# Minibinder variants against a Streptococcus DUF5082 domain-containing protein

Target sequence: MANDKKARNDYNRAQGQKYQSIAEAHDAKRAANDEKIRRLKAAKKKLEAALQDYNTFKDDVEKIESEISESDFKGDIRDNFKKEVDEVVLDINSDINKHQGNLSSLSGKIASLEAENGNLIEWAKNAWDMAASFFQSLV

Starting binder sequence: RKEELRKKYEEALKASSELEEFFIGEAAKMPEDIKKYFQGEATEEAMKKIRKELEKLLKLLEES

Computed backbone of the complex, before any changes:
């Protein structure tokens, strides 16, 4: 009777401690992801602000072209000038597009970590519930 | 007329330098796993090309 009770309590305690360790591992991973998400969101905000400035730069270059008139330049010279401004704008757009892709990748990484944290929260809750069940079985 | 356009090109050259300094300088302070999202060396190459072309346009403006 006493030895059987001790054996059951030893088993239930070990199982409770096992699931507690599993829950704590999930919580630790979730906390590490929370920190990474904060860092990535701060970086995203900086990249967004820089892209606003980049688009303003592009607009300023485009406005230079729109302010050129035939009275400022002879026909062939004006045509060459407009062609060269168009080439600059294309190069600007190419680099802006690369950074838009980078912003999308950064947003995707944040979303991926947030989804993983949703799972880790559920898994930790389930493991804590298991641990509690075993600990409550102690006699 | 031309002076106003020249000033705009000079302001654009300054803005391009500030953008380059951000993508190289500020990105360099970030952890390696975040730094990749800024691609500072690619932007440095693009900005050097863009500034060279803007300087060419400014020279063309002065010669017209």
């Amino acid at each position: 009777m006493a030895n059987d009770k001790k054996a059951r309590n030893d088993y239930n305690r070990a199982q409770g401690q096992k699931y507690q360790s599993i829950a704590e591992a999930h919580d630790a991973k979730r906390a590490a992801n929370d920190e990474k998400i904060r860092r990535l969101k701060a970086a995203k905000k900086k990249l967004e602000a820089a892209l606003q400035d980049y688009n303003t730069f592009k607009d300023d270059v485009e406005k230079i072209e729109s302010e050129i008139s035939e009275s400022d330049f002879k026909g062939d010279i004006r045509d060459n000038f407009k062609k060269e401004v168009d080439e600059v704008v294309l190069d600007i757009n190419s680099d802006i597009n690369k950074h838009q892709g980078n912003l999308s990748s950064l947003s995707g990484k944040i979303a991926s970590l947030e989804a993983e944290n949703g799972n880790l929260i559920e898994w930790a809750k389930n493991a804590w519930d298991m641990a509690a069940s075993f600990f409550q079985s102690l006699v | 007329r031309k002076e106003e356009l020249r000033k705009k090109y000079e302001e654009a050259l300054k803005a391009s330098s500030e953008l380059e300094e951000f993508f190289i300088g500020e990105a360099a302070k970030m952890p390696e796993d975040i730094k990749k999202y800024f691609q500072g060396e690619a932007t440095e190459e693009a900005m050097k090309k863009i500034r060279k072309e803007l300087e060419k346009l400014l020279k063309l403006l002065e010669e017209s």

All structures described here, and all gains, losses and ties in binding, are computed rather than measured.

## Leucine in place of Tyr37

Is the predicted effect of this replacement on affinity positive, negative, or null?

Result: Strongly negative. Binder Tyr37 rests against target Ser105 and Leu106, and its backbone hydrogen-bonds to target Asn102. With leucine, the binder cannot be placed reliably. Since leucine has the same backbone, the loss probably involves the broad tyrosine ring. The starting binder remains the parent sequence, on which the next variant is built.

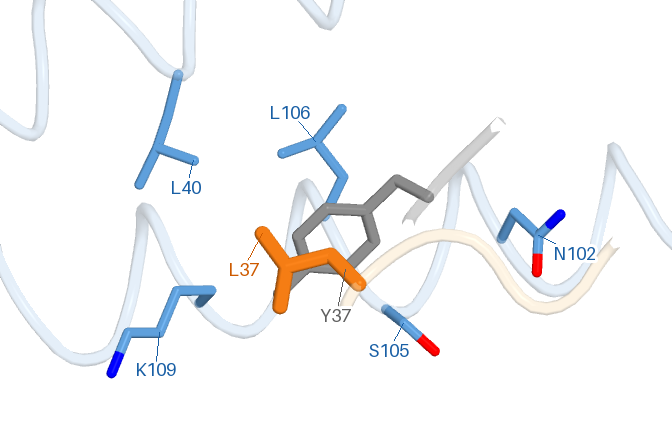
Leucine (orange) in place of Tyr37 (gray), overlaid on the parent's pose near target Asn102, Ser105 and Leu106 (blue). Dashes in these pictures mark polar contacts in a single prediction; the discussion ignores those that don't recur across predictions.

## Tyrosine in place of Leu54

Is tyrosine here expected to make the binder stickier to the target?

Result: No, far less sticky in the prediction. Leu54, on the binder's third helix, meets target Phe57 and Val88. The variant has no dependable bound arrangement, perhaps because a large, rigid ring with a polar tip fits this hydrophobic spot poorly. Leu54 stays.

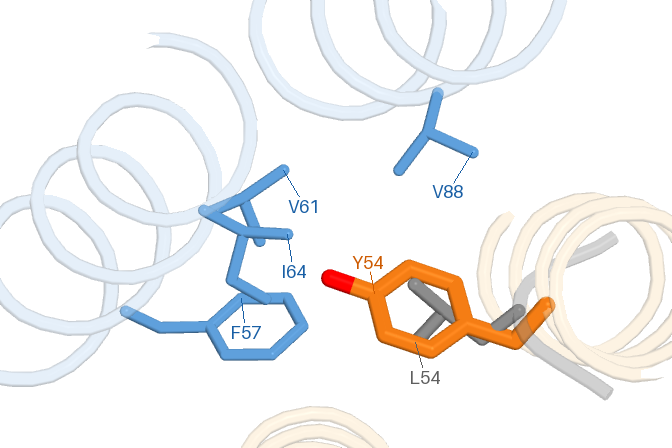
Tyrosine in place of Leu54, with target Phe57, Val61, Ile64 and Val88.

## Lysine in place of Leu54

How would you characterise this replacement's effect on modelled binding?

Result: Unfavourable: predicted binding suffers greatly. Lysine keeps no stable contact with the target, and the binder shifts, losing links to target Lys36, Leu40 and Asn102. The cost of burying a charge beside target Phe57 and Val88 is a likely cause. The parent sequence stands.

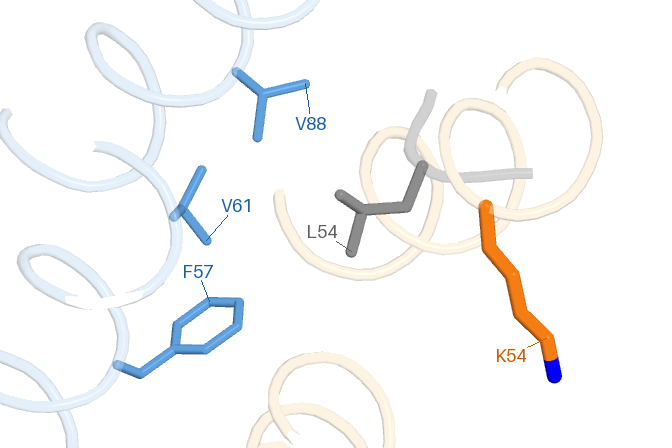
Lysine in place of Leu54, with target Phe57, Val61 and Val88.

## Glycine in place of Thr43, tryptophan in place of Leu60

Would you expect this pair to destabilise the binder–target complex?

Result: Yes, severe destabilisation is predicted. In the parent, binder Thr43 hydrogen-bonds to target Asp95 and His99, while binder Leu60 lies against target Phe81. The variant's placement is uncertain. Glycine cannot make side-chain hydrogen bonds and may loosen the helix, and tryptophan may crowd its neighbours, but their effects cannot be separated. Neither is kept.

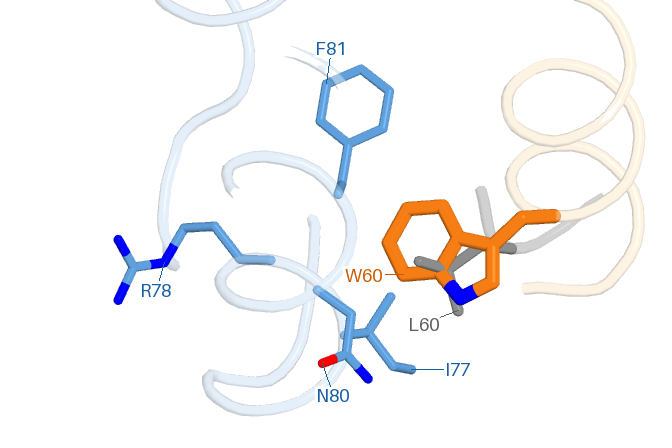
Tryptophan in place of Leu60, with target Ile77, Asn80 and Phe81.

## Aspartate in place of Phe23

Is the computed effect on affinity positive, negative, or null?

Result: Negative, by a wide margin. Phe23, on the binder's first helix, nestles among target Leu47, Ala50, Tyr54 and His99. No convincing complex emerges with aspartate, whose short, charged side chain presumably cannot cover this largely nonpolar patch. Phe23 stays.

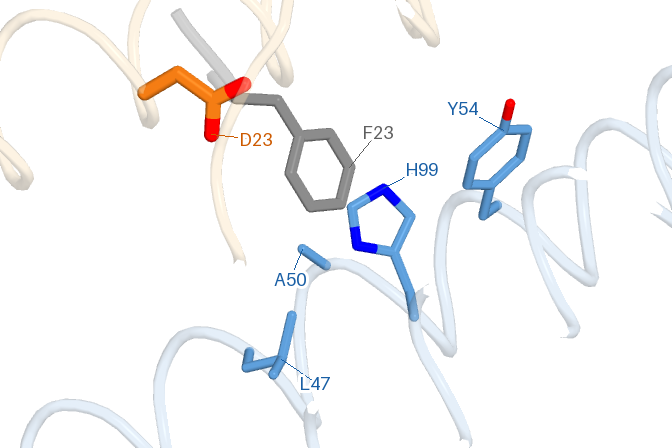
Aspartate in place of Phe23, overlaid on the parent's pose near target Leu47, Ala50, Tyr54 and His99.

## Isoleucine in place of Tyr9

Does isoleucine here make the modelled binder stickier?

Result: Yes, it is predicted to be stickier. Both side chains reach from the first helix to target Ile64 and Phe81, and some contacts elsewhere disappear, so the contacts do not explain the gain. A compact, wholly nonpolar residue may suit this patch better. This variant becomes the parent sequence.

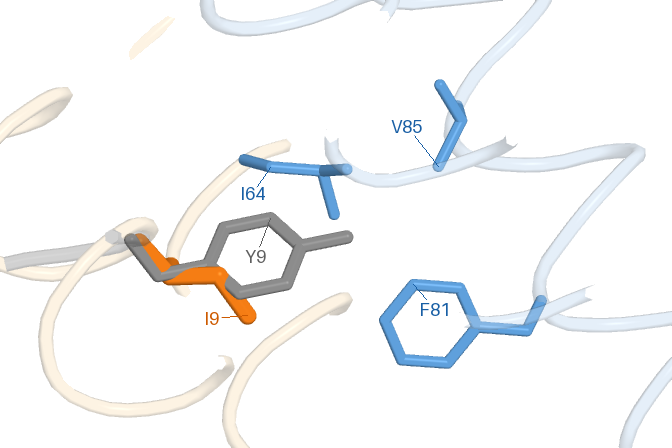
Isoleucine in place of Tyr9, with target Ile64, Phe81 and Val85.

## Glutamate in place of Ala15, glycine in place of Gln39

How would you characterise this pair's effect on binding?

Result: Favourable: predicted binding improves. Binder Glu15 keeps alanine's contact with target Phe57 and extends to target Asp60, despite their matching charges. In a binder loop, Gly39 gives up glutamine's hydrogen bond to target Asn102. Elsewhere, binder Asp33 regains a salt bridge to target Lys36, while binder Lys8 loses one to target Glu67. Added packing or a more flexible loop could be responsible, but neither replacement is tested alone. Both enter the parent sequence.

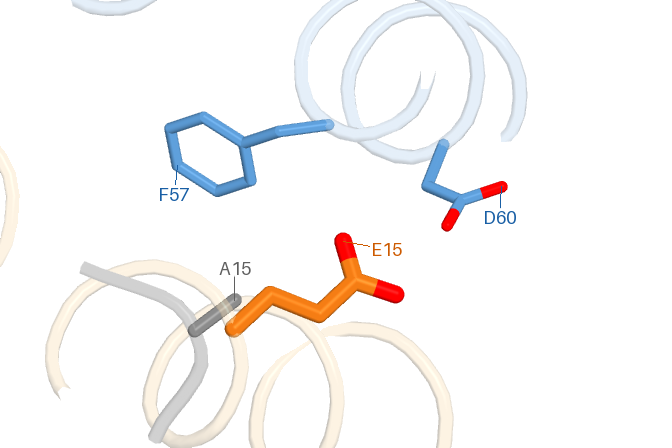
Glutamate in place of Ala15, with target Phe57 and Asp60.

## Histidine in place of Glu4, aspartate in place of Leu19

Would you expect these replacements to destabilise the complex?

Result: No, predicted stability stays about the same. Binder His4 hydrogen-bonds to target Glu67, which glutamate only grazes. Binder Asp19 loses leucine's packing against target Asp53, Tyr54 and Phe57, and brings a negative charge near that aspartate. A gain may be offsetting a loss. Neither replacement is carried forward.

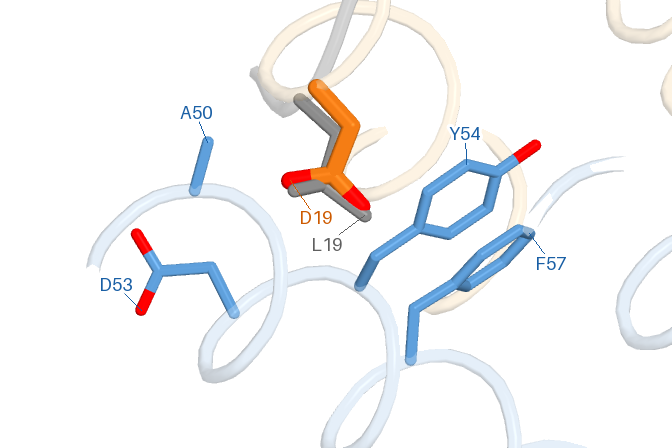
Aspartate in place of Leu19, with target Asp53, Tyr54 and Phe57.

## Serine in place of Phe23, isoleucine in place of Leu57

Is this pair's predicted effect on affinity positive, negative, or null?

Result: Strongly negative. Binder Ile57 retains leucine's contacts with target Phe81, Glu84 and Val85. Binder Ser23, however, has no lasting hold on the patch that phenylalanine covers, and nearby hydrogen bonds to target Asp95 and His99 are lost. The missing ring is the likelier cause, in line with the aspartate variant, although isoleucine may contribute. The parent sequence is unchanged.

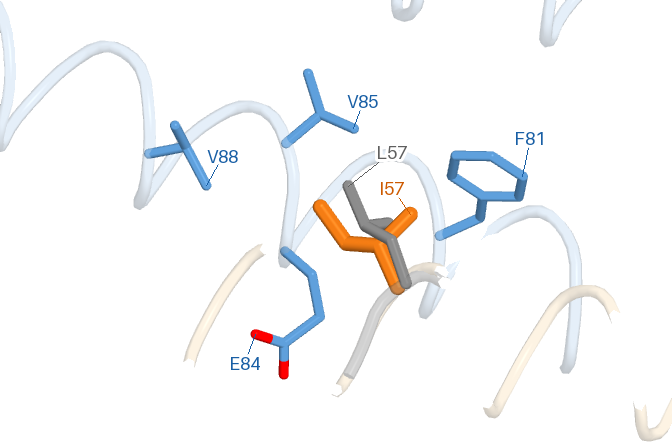
Isoleucine in place of Leu57, with target Phe81, Glu84 and Val85.

## Serine in place of Arg1

Is serine here expected to make the binder stickier?

Result: No, it is modelled as about equally sticky. At the binder's tip, arginine only brushes target Glu67, and serine only brushes target Asp72. Packing is gained and lost elsewhere, and this position seems to contribute little. Arg1 stays.

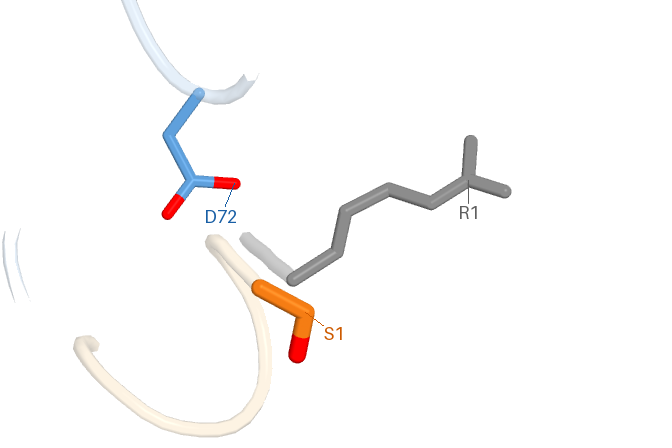
Serine in place of Arg1, with target Asp72.

## Valine in place of Ile50

How would you characterise valine's effect on binding?

Result: Neutral: predicted binding is essentially unaltered. Ile50, on the binder's third helix, touches target Phe57, Asp91 and Ile92. The smaller valine touches target Phe57 and Val88, which apparently preserves enough hydrophobic contact. The parent sequence keeps Ile50.

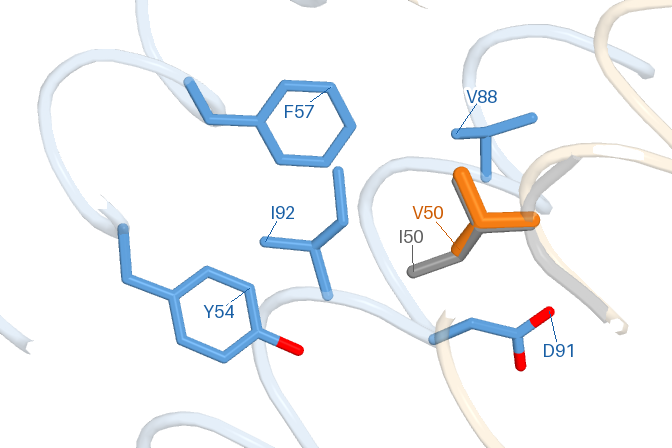
Valine in place of Ile50, with target Phe57, Val88, Asp91 and Ile92.

## Leucine in place of Ile50

Would you expect leucine here to destabilise the complex?

Result: No, computed stability hardly changes. Leucine still meets target Phe57 but exchanges target Asp91 and Ile92 for Val61 and Val88. Together with the valine variant, this suggests that the site accepts several aliphatic shapes. Ile50 again stays.

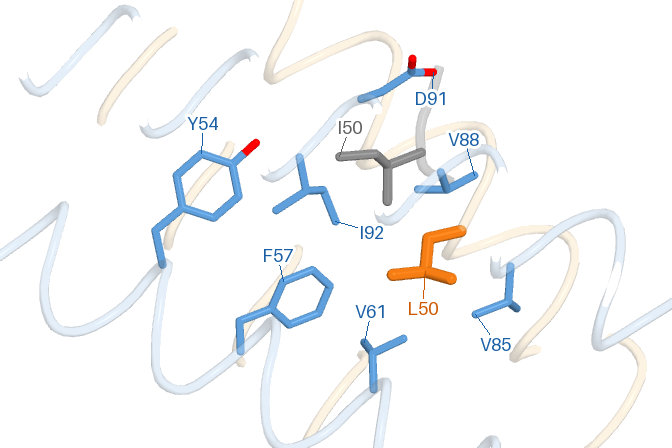
Leucine in place of Ile50, with target Phe57, Val61, Val88 and Ile92.

## Glutamine in place of Leu60

Is the modelled effect on affinity positive, negative, or null?

Result: Roughly null. In the current parent, binder Leu60 lies against target Asn80 and Phe81. Glutamine keeps the ring contact and hydrogen-bonds to target Asn80 and Glu84. These bonds may compensate for its weaker hydrophobic character at this partly polar site. It is not adopted.

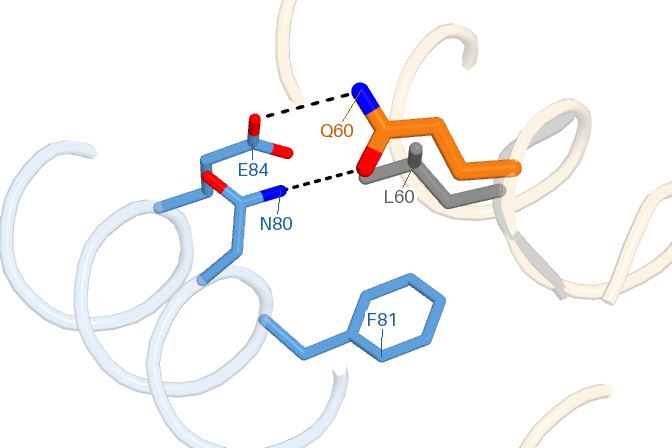
Glutamine in place of Leu60, with target Asn80, Phe81 and Glu84.

## Glutamate in place of Lys8

Does this charge reversal make the modelled binder stickier?

Result: No, about equally sticky in the prediction. Binder Lys8 touches target Ile64 and Glu67, without a salt bridge in this parent. Glutamate keeps the first contact and puts a like charge near the second. Surrounding water may soften the repulsion. Lys8 stays.

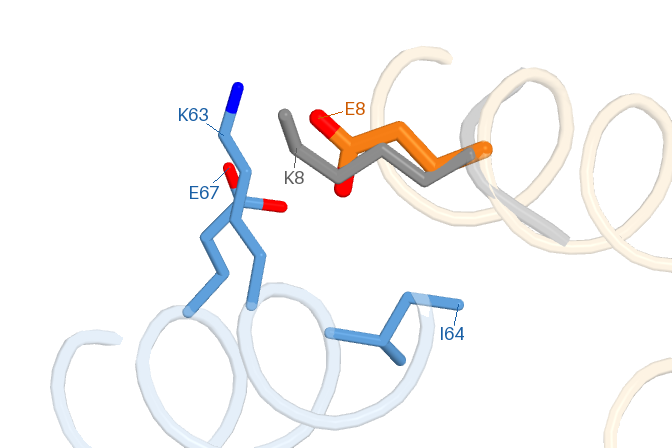
Glutamate in place of Lys8, with target Lys63, Ile64 and Glu67.

## Leucine in place of Ser16

How would you characterise leucine's effect on binding here?

Result: Favourable: predicted binding improves. Both residues contact target Phe57 from the binder's first helix, but leucine offers the ring more nonpolar surface and generally favours helices, either of which could help. Elsewhere, binder Phe22 and Phe38 regain packing against target Lys46 and Ala43. Binder Asp33 forms a salt bridge with target Arg39, while binder Glu26 loses one with target Lys46. Leu16 joins the parent sequence.

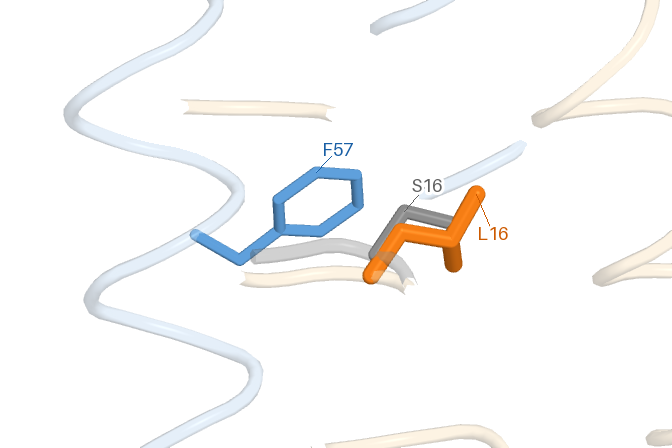
Leucine in place of Ser16, with target Phe57.

## Glutamate in place of Lys8, alanine in place of Leu54

Would you expect this pair to destabilise the complex?

Result: No, stability is predicted to stay about the same. Binder Glu8 forfeits the salt bridge that lysine makes to target Glu67 in this parent, but touches target Ile64. Binder Ala54 loses target Phe57 and scarcely reaches target Val88. The earlier losses with tyrosine and lysine at this position therefore probably reflect added bulk or charge more than the absence of leucine. Neither replacement is kept.

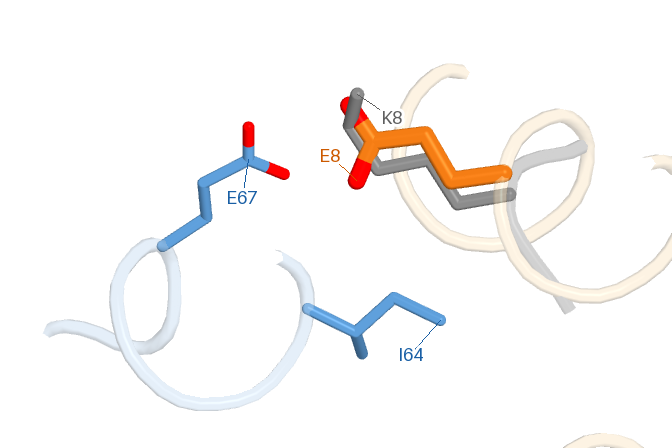
Glutamate in place of Lys8, with target Ile64 and Glu67.

## Serine in place of Arg1, lysine in place of Glu15

Is this pair's computed effect on affinity positive, negative, or null?

Result: Effectively null. Binder position 1 only skims target Asp72 with either residue. Binder Lys15 turns a like-charge pairing with target Asp60 into a salt bridge, but loses contact with target Phe57. The changes may cancel, and exposed salt bridges often add little because water already satisfies both charges. The parent sequence stands.

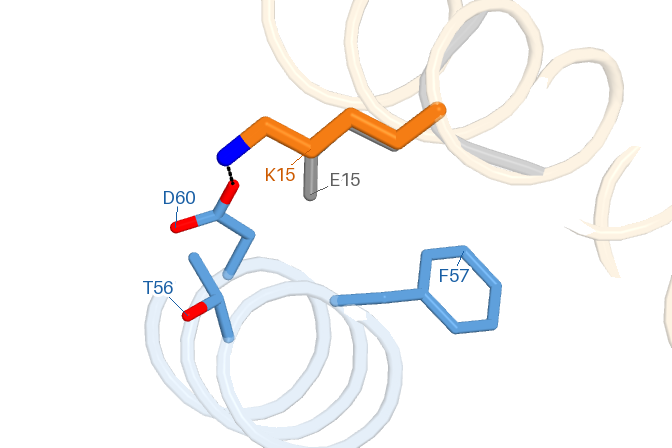
Lysine in place of Glu15, with target Thr56, Phe57 and Asp60.

## Alanine in place of Lys8, tyrosine in place of Leu60

Are these replacements expected to make the binder stickier?

Result: No, it is modelled as about equally sticky. Binder Ala8 loses the salt bridge to target Glu67 and hardly reaches the target. Binder Tyr60 lies against target Ile77 and Phe81, where leucine meets Phe81 and Glu84. Both positions appear tolerant, though opposing effects could be hidden. Neither replacement is carried forward.

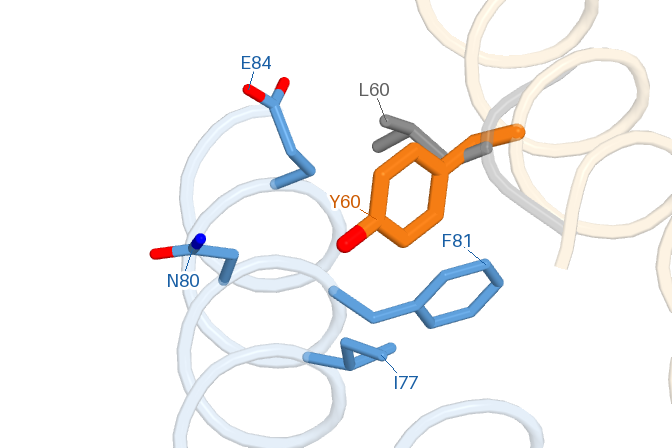
Tyrosine in place of Leu60, with target Ile77, Phe81 and Glu84.

## What this target wants from a binder

The best design overall has isoleucine in place of Tyr9, glutamate in place of Ala15, leucine in place of Ser16 and glycine in place of Gln39. It is predicted to bind far better than the starting binder, with a confidently modelled interface.

Final binder sequence: RKEELRKKIEEALKELSELEEFFIGEAAKMPEDIKKYFGGEATEEAMKKIRKELEKLLKLLEES

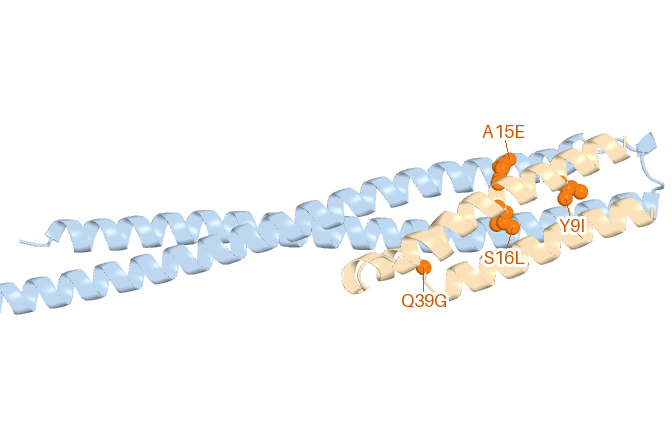
The whole final complex, with the target pale blue, the binder pale orange and side chains that differ from the start as orange spheres.

The predictions favour a long hydrophobic face laid against the target's helices. At its centre, binder Ala12, Leu16, Leu19, Ile50 and Leu54 surround target Phe57. Leucine outperforms serine at position 16, while isoleucine, valine and leucine serve similarly at 50. Toward one end, binder Ile9, Leu57 and Leu61 cover target Ile64, Phe73 and Phe81, with isoleucine preferred to tyrosine at 9.

Toward the other end, the predictions favour keeping the aromatic binder residues Phe23, against target Leu47 and Tyr54, and Tyr37, against target Ser105 and Leu106. Binder Thr43 and its hydrogen bonds also seem worth keeping, though the evidence comes from a double replacement. Likewise, binder Glu15 and Gly39 are supported only as a pair.

Binder positions 1, 8 and 60 accept varied side chains, and variants that make or break a salt bridge at 8 or 15 can have much the same predicted affinity. The choices the predictions disfavour are small polar or charged residues at 23, leucine at 37, bulky or charged residues at 54, and glycine at 43 combined with tryptophan at 60.